# Residue replacements in an antibody Fv against a Methylobacterium protein

The target is a helix-turn-helix domain-containing protein from Methylobacterium.

Target sequence: MNPRPAPLLNTVAATQSRLGLGRTKVLALVKAQDLEAVKVGRRTLVTEASIERLVDRLPRVGAATTRISK

Starting Fv, numbered sequentially along its heavy (H:) and light (L:) chains: VH: QVQLVQSGGGVVQPRRSLRLSCAASGFTFSDYNMHWVRQAPGKGLEWVAVIGRSGSYQYYADSVKGRFTVSRDNSKNTLYLQMNSLRAEDTSVYYCARANYVLLDGLSFSVHFDTWGQGTLVTVSS VL: QPVLTQPPSASGSPGQRVTISCSGSSSNIGRNYMNWYQQLPGTAPKLLIYSNNKRPSGVPDRFSGSKSGTSASLAISGLQSEDEAVYYCAADENPNSGSVVFGGGTKLTVL

All structures and binding outcomes here are computed predictions, not measurements.

## Step 1: H:serine 108 to proline, H:valine 111 to proline, L:proline 95 to arginine

These residues sit in CDR-H3 and CDR-L3. The starting design has no reliable pose, so their contacts are unknown. With these replacements, the Fv is predicted to bind more loosely than the start. It still finds no convincing pose, leaving no contacts to explain why.

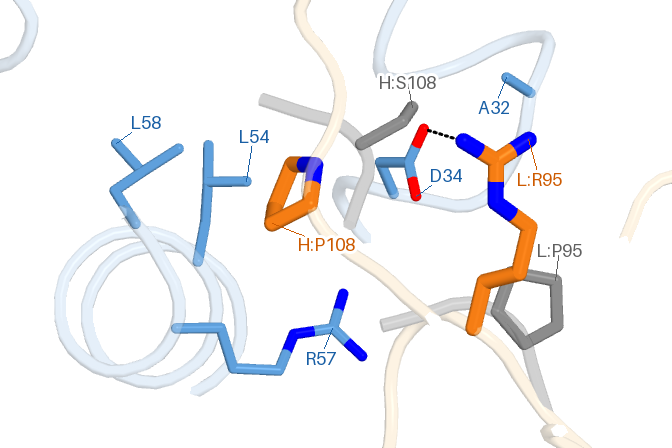
H:Ser108 to proline and L:Pro95 to arginine near target Asp34 and Arg57, with the old binder laid onto the new pose, old side chains gray, new ones orange and target residues blue. Throughout, dashed lines are the polar contacts of just the one model drawn; the text goes by what most predictions agree on, which may be fewer bonds.

## Step 2: H:asparagine 33 to glutamate, H:arginine 53 to tyrosine, L:proline 95 to arginine

Again from the start, these replacements fall in CDR-H1, CDR-H2 and CDR-L3. The model says they strengthen the interface, and this becomes the best design so far.

A pose emerges. H:Glu33 forms a salt bridge with Arg57 (unprefixed residues are the target's). H:Tyr53 rests against Arg57, Leu58 and Arg60 and hydrogen bonds to the backbone there, while L:Arg95 pairs with Asp34. Trading positive charge for an acid and a ring plausibly suits this arginine-rich patch, though no replacement earns the credit alone.

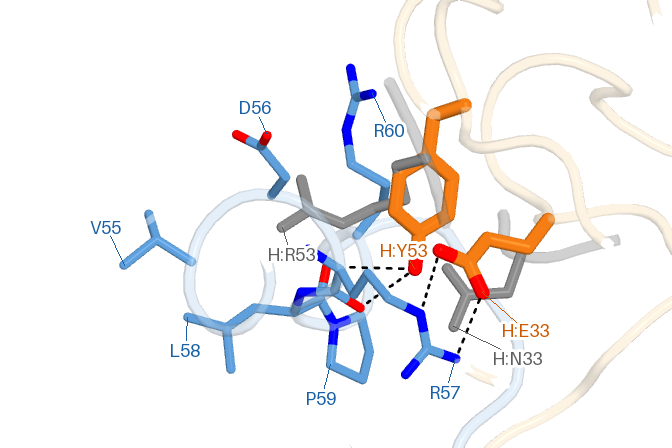
H:Arg53 to tyrosine and H:Asn33 to glutamate, with target Arg57, Leu58 and Arg60.

## Step 3: L:asparagine 96 to serine

In CDR-L3, L:Asn96 hydrogen bonds to Arg53 and the backbones of Asp34 and Ser50. The serine variant loses a great deal of predicted affinity. The pose becomes uncertain, probably because a short hydroxyl cannot span the partners that the amide links.

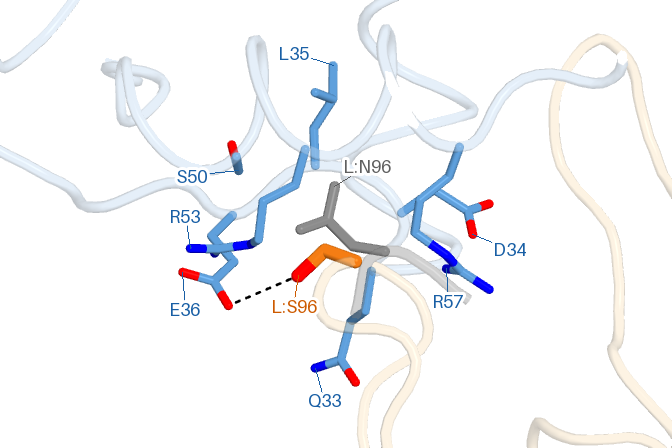
L:Asn96 to serine, with target Asp34, Ser50 and Arg53.

## Step 4: H:valine 102 to tryptophan, H:leucine 103 to glutamine, L:glycine 98 to glutamine

In CDR-H3, H:Val102 lies against Thr66 and Ile68, and H:Leu103 against Pro59 and Arg67. L:Gly98 grazes Arg57. Together the replacements give a far looser predicted binder, with no dependable pose. Added bulk may crowd the interface, but the effects cannot be separated.

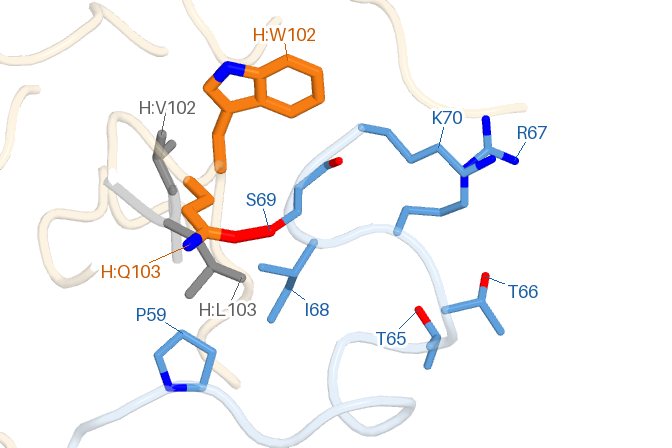
H:Leu103 to glutamine and H:Val102 to tryptophan, with target Pro59 and Thr66 to Ile68.

## Step 5: H:asparagine 100 to threonine

H:Asn100, in CDR-H3, brushes Ala64 and Thr65. The model says threonine weakens the interface. It only skims Thr66, while H:Leu103 loses Pro59 and L:Arg31 loses Ala32, so the cost may be indirect.

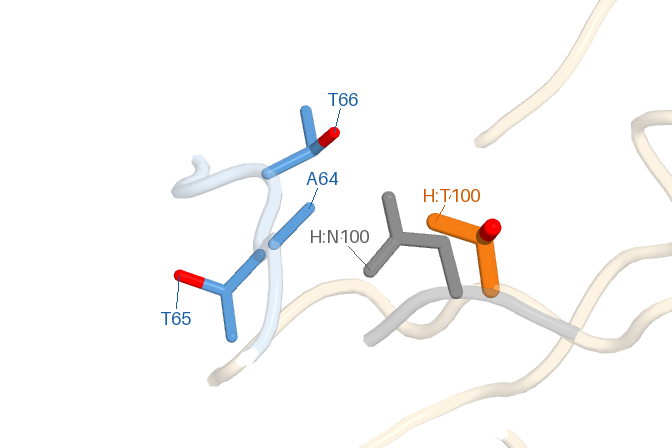
H:Asn100 to threonine, with target Ala64, Thr65 and Thr66.

## Step 6: L:tyrosine 33 to arginine

L:Tyr33, in CDR-L1, makes no consistent target contact. The arginine variant gains predicted affinity and becomes the best design so far. Arginine has no lasting partner either, and H:Asp31 loses Ala63, so contacts do not explain the gain.

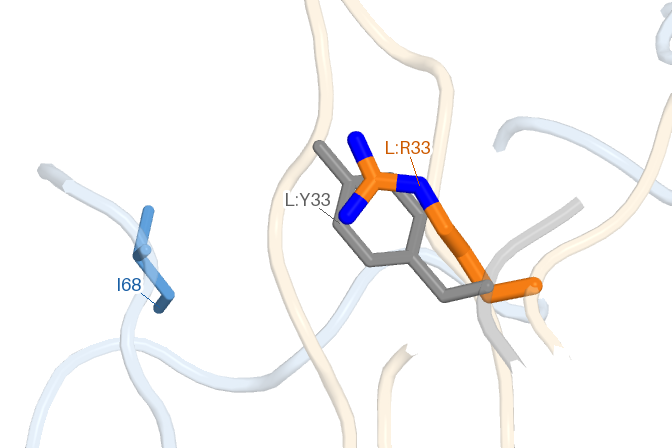
L:Tyr33 to arginine, with target Ile68.

## Step 7: H:leucine 107 to aspartate

H:Leu107, in CDR-H3, nestles among Leu21, Leu29, Leu54 and Leu58. With aspartate, the Fv is expected to bind far more loosely. No clear pose survives, probably because a short, charged side chain cannot replace leucine's packing in this greasy patch.

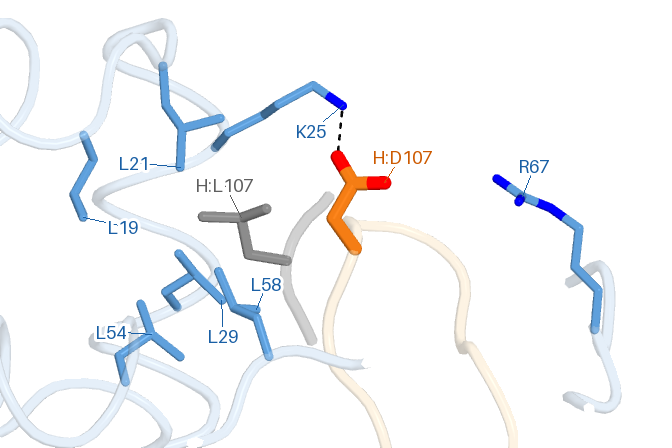
H:Leu107 to aspartate, with target Leu21, Leu29, Leu54 and Leu58.

## Step 8: H:glutamate 33 to tryptophan

H:Glu33 lies against Arg57 and pairs with its charge. The model says tryptophan greatly weakens the interface. The pose is lost, suggesting that a bulky neutral ring is a poor substitute for the salt bridge.

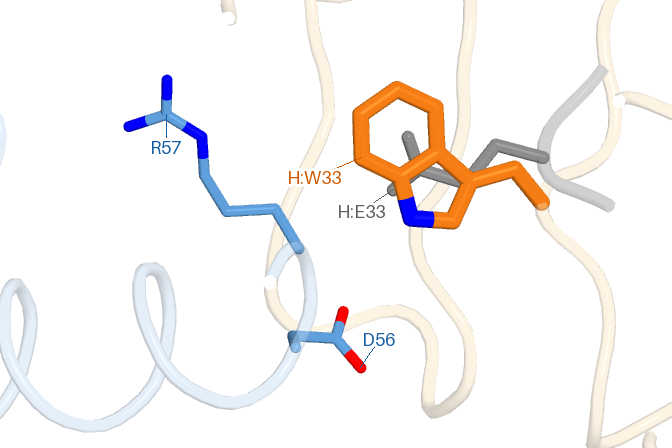
H:Glu33 to tryptophan, with target Asp56 and Arg57.

## Step 9: H:tyrosine 53 to aspartate, H:tyrosine 57 to arginine, H:serine 108 to isoleucine

In CDR-H2, H:Tyr53 covers Arg57, Leu58 and Arg60, and H:Tyr57 leans on Arg53 and Arg57. H:Ser108 hydrogen bonds to Asp34. This variant loses predicted affinity.

The pose shifts. H:Asp53 pairs with Arg67, H:Ile108 touches Leu29 and Asp34, and H:Arg57 pairs with Asp56 but sits near the like charge of the target's Arg57. The new salt bridges apparently fail to repay the lost ring packing and hydrogen bonds.

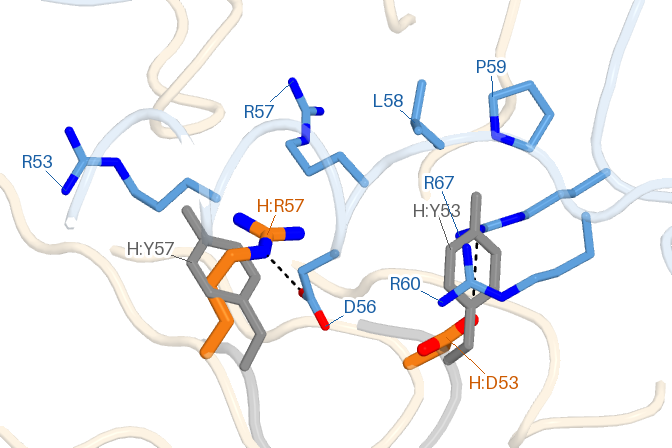
H:Tyr53 to aspartate and H:Tyr57 to arginine, with target Asp56, Arg57 and Arg67.

## Step 10: L:arginine 31 to leucine

L:Arg31, in CDR-L1, contacts Ala32 and hydrogen bonds to Gln33. Leucine makes a looser predicted binder. It just brushes Lys31, and although hydrogen bonds appear elsewhere, this site seems to prefer a long polar side chain.

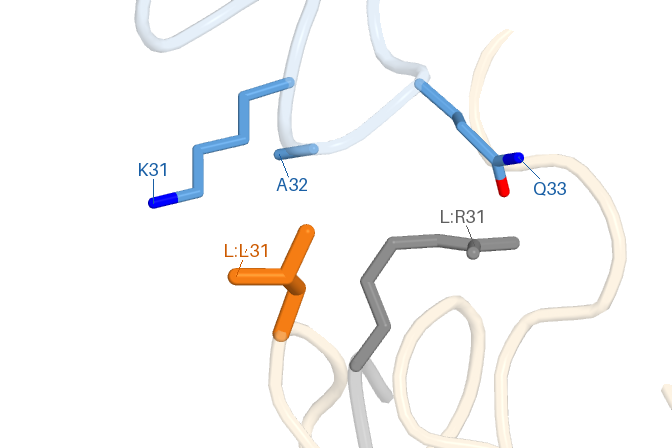
L:Arg31 to leucine, with target Lys31, Ala32 and Gln33.

## Step 11: H:leucine 103 to glutamate, L:tyrosine 50 to phenylalanine, L:serine 97 to tyrosine

H:Leu103 rests on Arg67, the framework residue L:Tyr50 has no regular partner, and L:Ser97 in CDR-L3 grazes Arg53 and Arg57. The model says these replacements strengthen the interface, making this the best design so far.

In a shifted pose, L:Tyr97 lies along Arg53 and hydrogen bonds to it and Glu36. L:Phe50 meets Thr66 and Ile68, while H:Glu103 makes no stable contact. H:Asn100 and H:Tyr101 gain hydrogen bonds to Thr66 and Arg57, respectively. The rings plausibly help, but neither is tested alone.

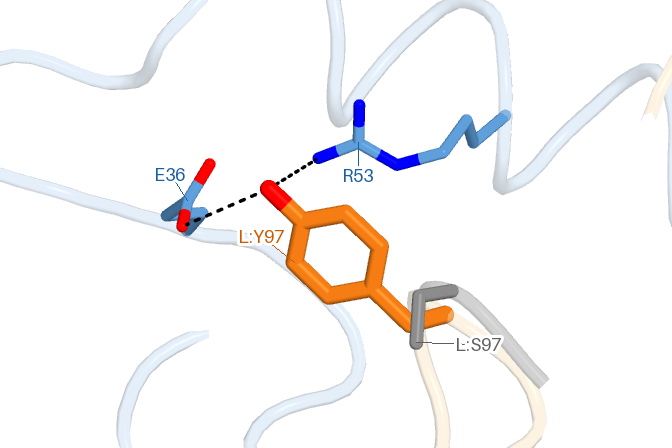
L:Ser97 to tyrosine, with target Glu36 and Arg53.

## Step 12: H:tyrosine 53 to phenylalanine, H:asparagine 100 to threonine, L:serine 57 to leucine

H:Tyr53 hydrogen bonds to the backbones of Arg57 and Leu58, and H:Asn100 to Thr66 and the Ala64 backbone. In CDR-L2, L:Ser57 bonds backbone to backbone with Arg67. The variant roughly keeps its predicted affinity and is not carried forward.

H:Phe53 retains the ring packing, H:Thr100 still bonds to Thr66, and L:Leu57 preserves the backbone link. The H:Tyr53 hydroxyl may be dispensable, though offsetting effects are possible.

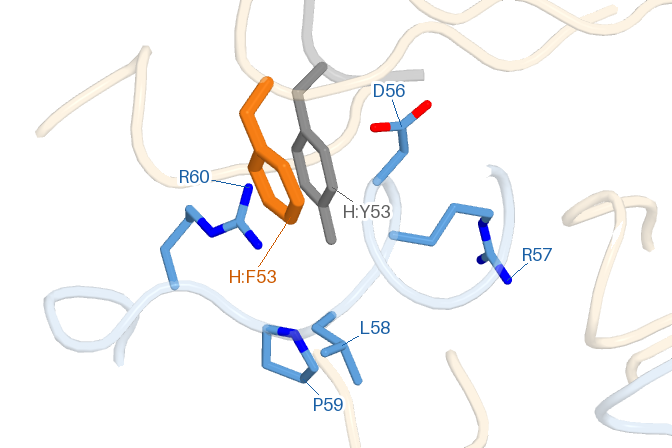
H:Tyr53 to phenylalanine, with target Arg57, Leu58 and Arg60.

## Step 13: H:tyrosine 32 to phenylalanine, H:tyrosine 57 to phenylalanine, L:asparagine 94 to tyrosine

H:Tyr32, in CDR-H1, touches Ala63 and hydrogen bonds to the Ala64 backbone. H:Tyr57 rests on Arg53 and Arg57, and L:Asn94 in CDR-L3 skims Gln33. The resulting Fv is predicted to bind far more loosely and has no settled pose. Either the lost hydroxyls or the added CDR-L3 bulk could be responsible.

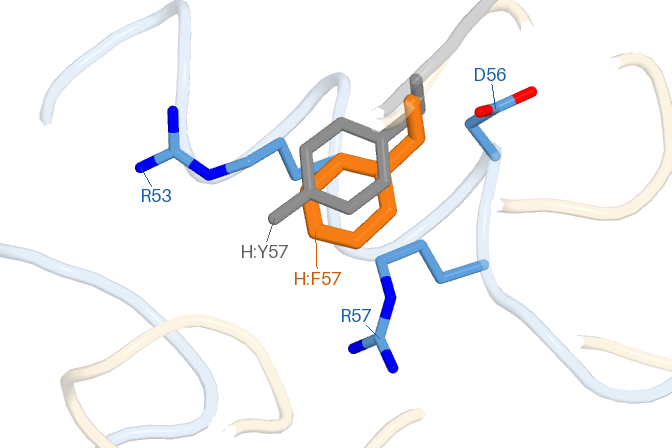
H:Tyr57 to phenylalanine near target Arg53 and Arg57, with the variant laid onto the earlier pose.

## Step 14: H:tyrosine 32 to glutamate, H:tyrosine 57 to proline, H:leucine 107 to valine

The tyrosines hold the same contacts, and H:Leu107 now sits among Leu19, Leu21, Leu54 and Leu58. The model says these replacements severely weaken the interface. No trustworthy pose remains. Valine may be too short for the leucine patch, but losing the aromatic rings could matter as much.

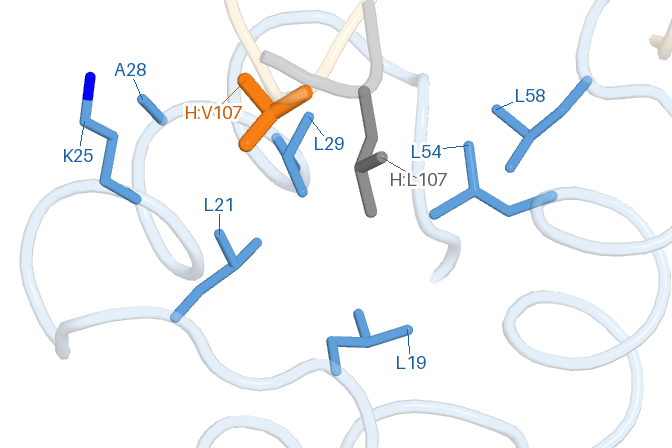
H:Leu107 to valine near target Leu19, Leu21, Leu54 and Leu58, with the variant laid onto the earlier pose.

## Step 15: H:glutamate 33 to aspartate, H:asparagine 100 to phenylalanine, H:aspartate 105 to glutamate

H:Glu33 pairs with Arg57, H:Asn100 bonds to Ala64 and Thr66, and H:Asp105 in CDR-H3 pairs with Lys25. This variant loses much of its predicted affinity, along with a defined pose. Both acids keep their charge, so altered reach or phenylalanine's inability to replace the amide's hydrogen bonds may be the cause.

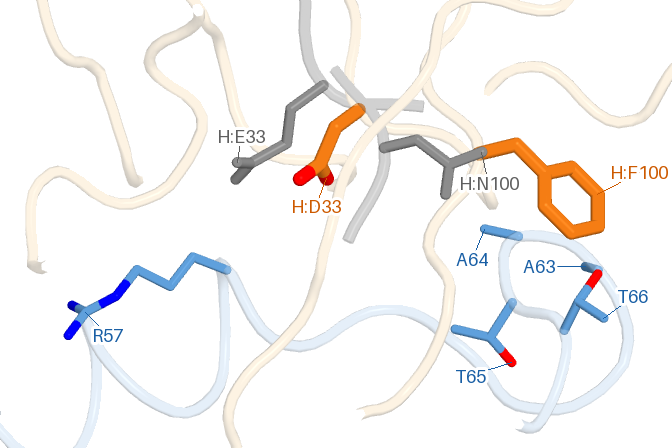
H:Asn100 to phenylalanine and H:Glu33 to aspartate, with target Arg57, Ala64 and Thr66.

## Step 16: H:aspartate 114 to glutamate

H:Asp114, in CDR-H3, makes only glancing contact with Thr66. With glutamate, the Fv is predicted to bind about as tightly as the best design so far, which stays in place. H:Glu114 has no steady partner, and a new H:Tyr101 backbone bond to Ala64 may offset those lost by H:Asn100.

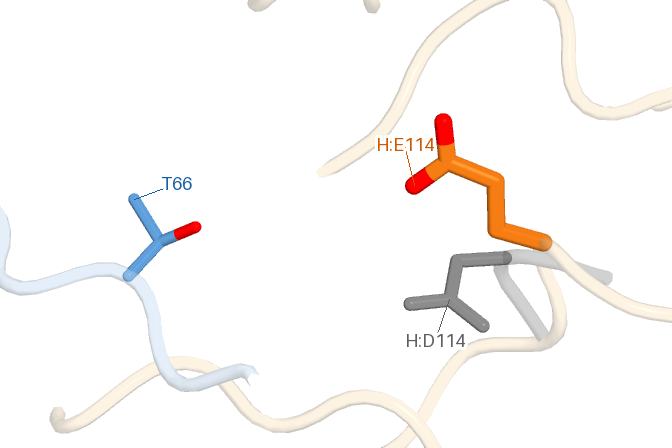
H:Asp114 to glutamate, with target Thr66.

## What this target wants from a binder

The best design overall comes from step 11 and carries the replacements of steps 2, 6 and 11. It is predicted to bind far better than the start, with moderate confidence in its interface.

Final sequence: VH: QVQLVQSGGGVVQPRRSLRLSCAASGFTFSDYEMHWVRQAPGKGLEWVAVIGYSGSYQYYADSVKGRFTVSRDNSKNTLYLQMNSLRAEDTSVYYCARANYVELDGLSFSVHFDTWGQGTLVTVSS VL: QPVLTQPPSASGSPGQRVTISCSGSSSNIGRNRMNWYQQLPGTAPKLLIFSNNKRPSGVPDRFSGSKSGTSASLAISGLQSEDEAVYYCAADENRNYGSVVFGGGTKLTVL

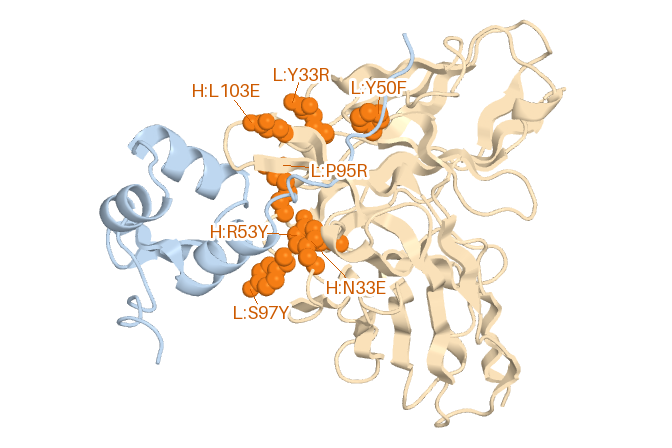
The final complex, with the target pale blue, the binder pale orange and side chains that differ from the start as orange spheres.

The predictions most clearly favor leucine at H:107 for the target's leucine patch, glutamate at H:33 facing Arg57, and asparagine at L:96 linking Asp34, Ser50 and Arg53. A long polar residue at L:31 and asparagine at H:100 also fare better than their single replacements, and arginine at L:33 helps for unclear reasons.

With less certainty, since they change only in groups, the predictions favor aromatic rings at H:53, H:57 and L:97 against the target's arginines, and at L:50 against Thr66 and Ile68. The same goes for H:Tyr32 beside Ala64, and for L:Arg95 and H:Asp105 opposite Asp34 and Lys25.

They argue against putting charge in the leucine patch, swapping H:Glu33 for a bulky ring, shortening L:Asn96, or trading CDR-H2's rings for charged residues in the hope that salt bridges will compensate.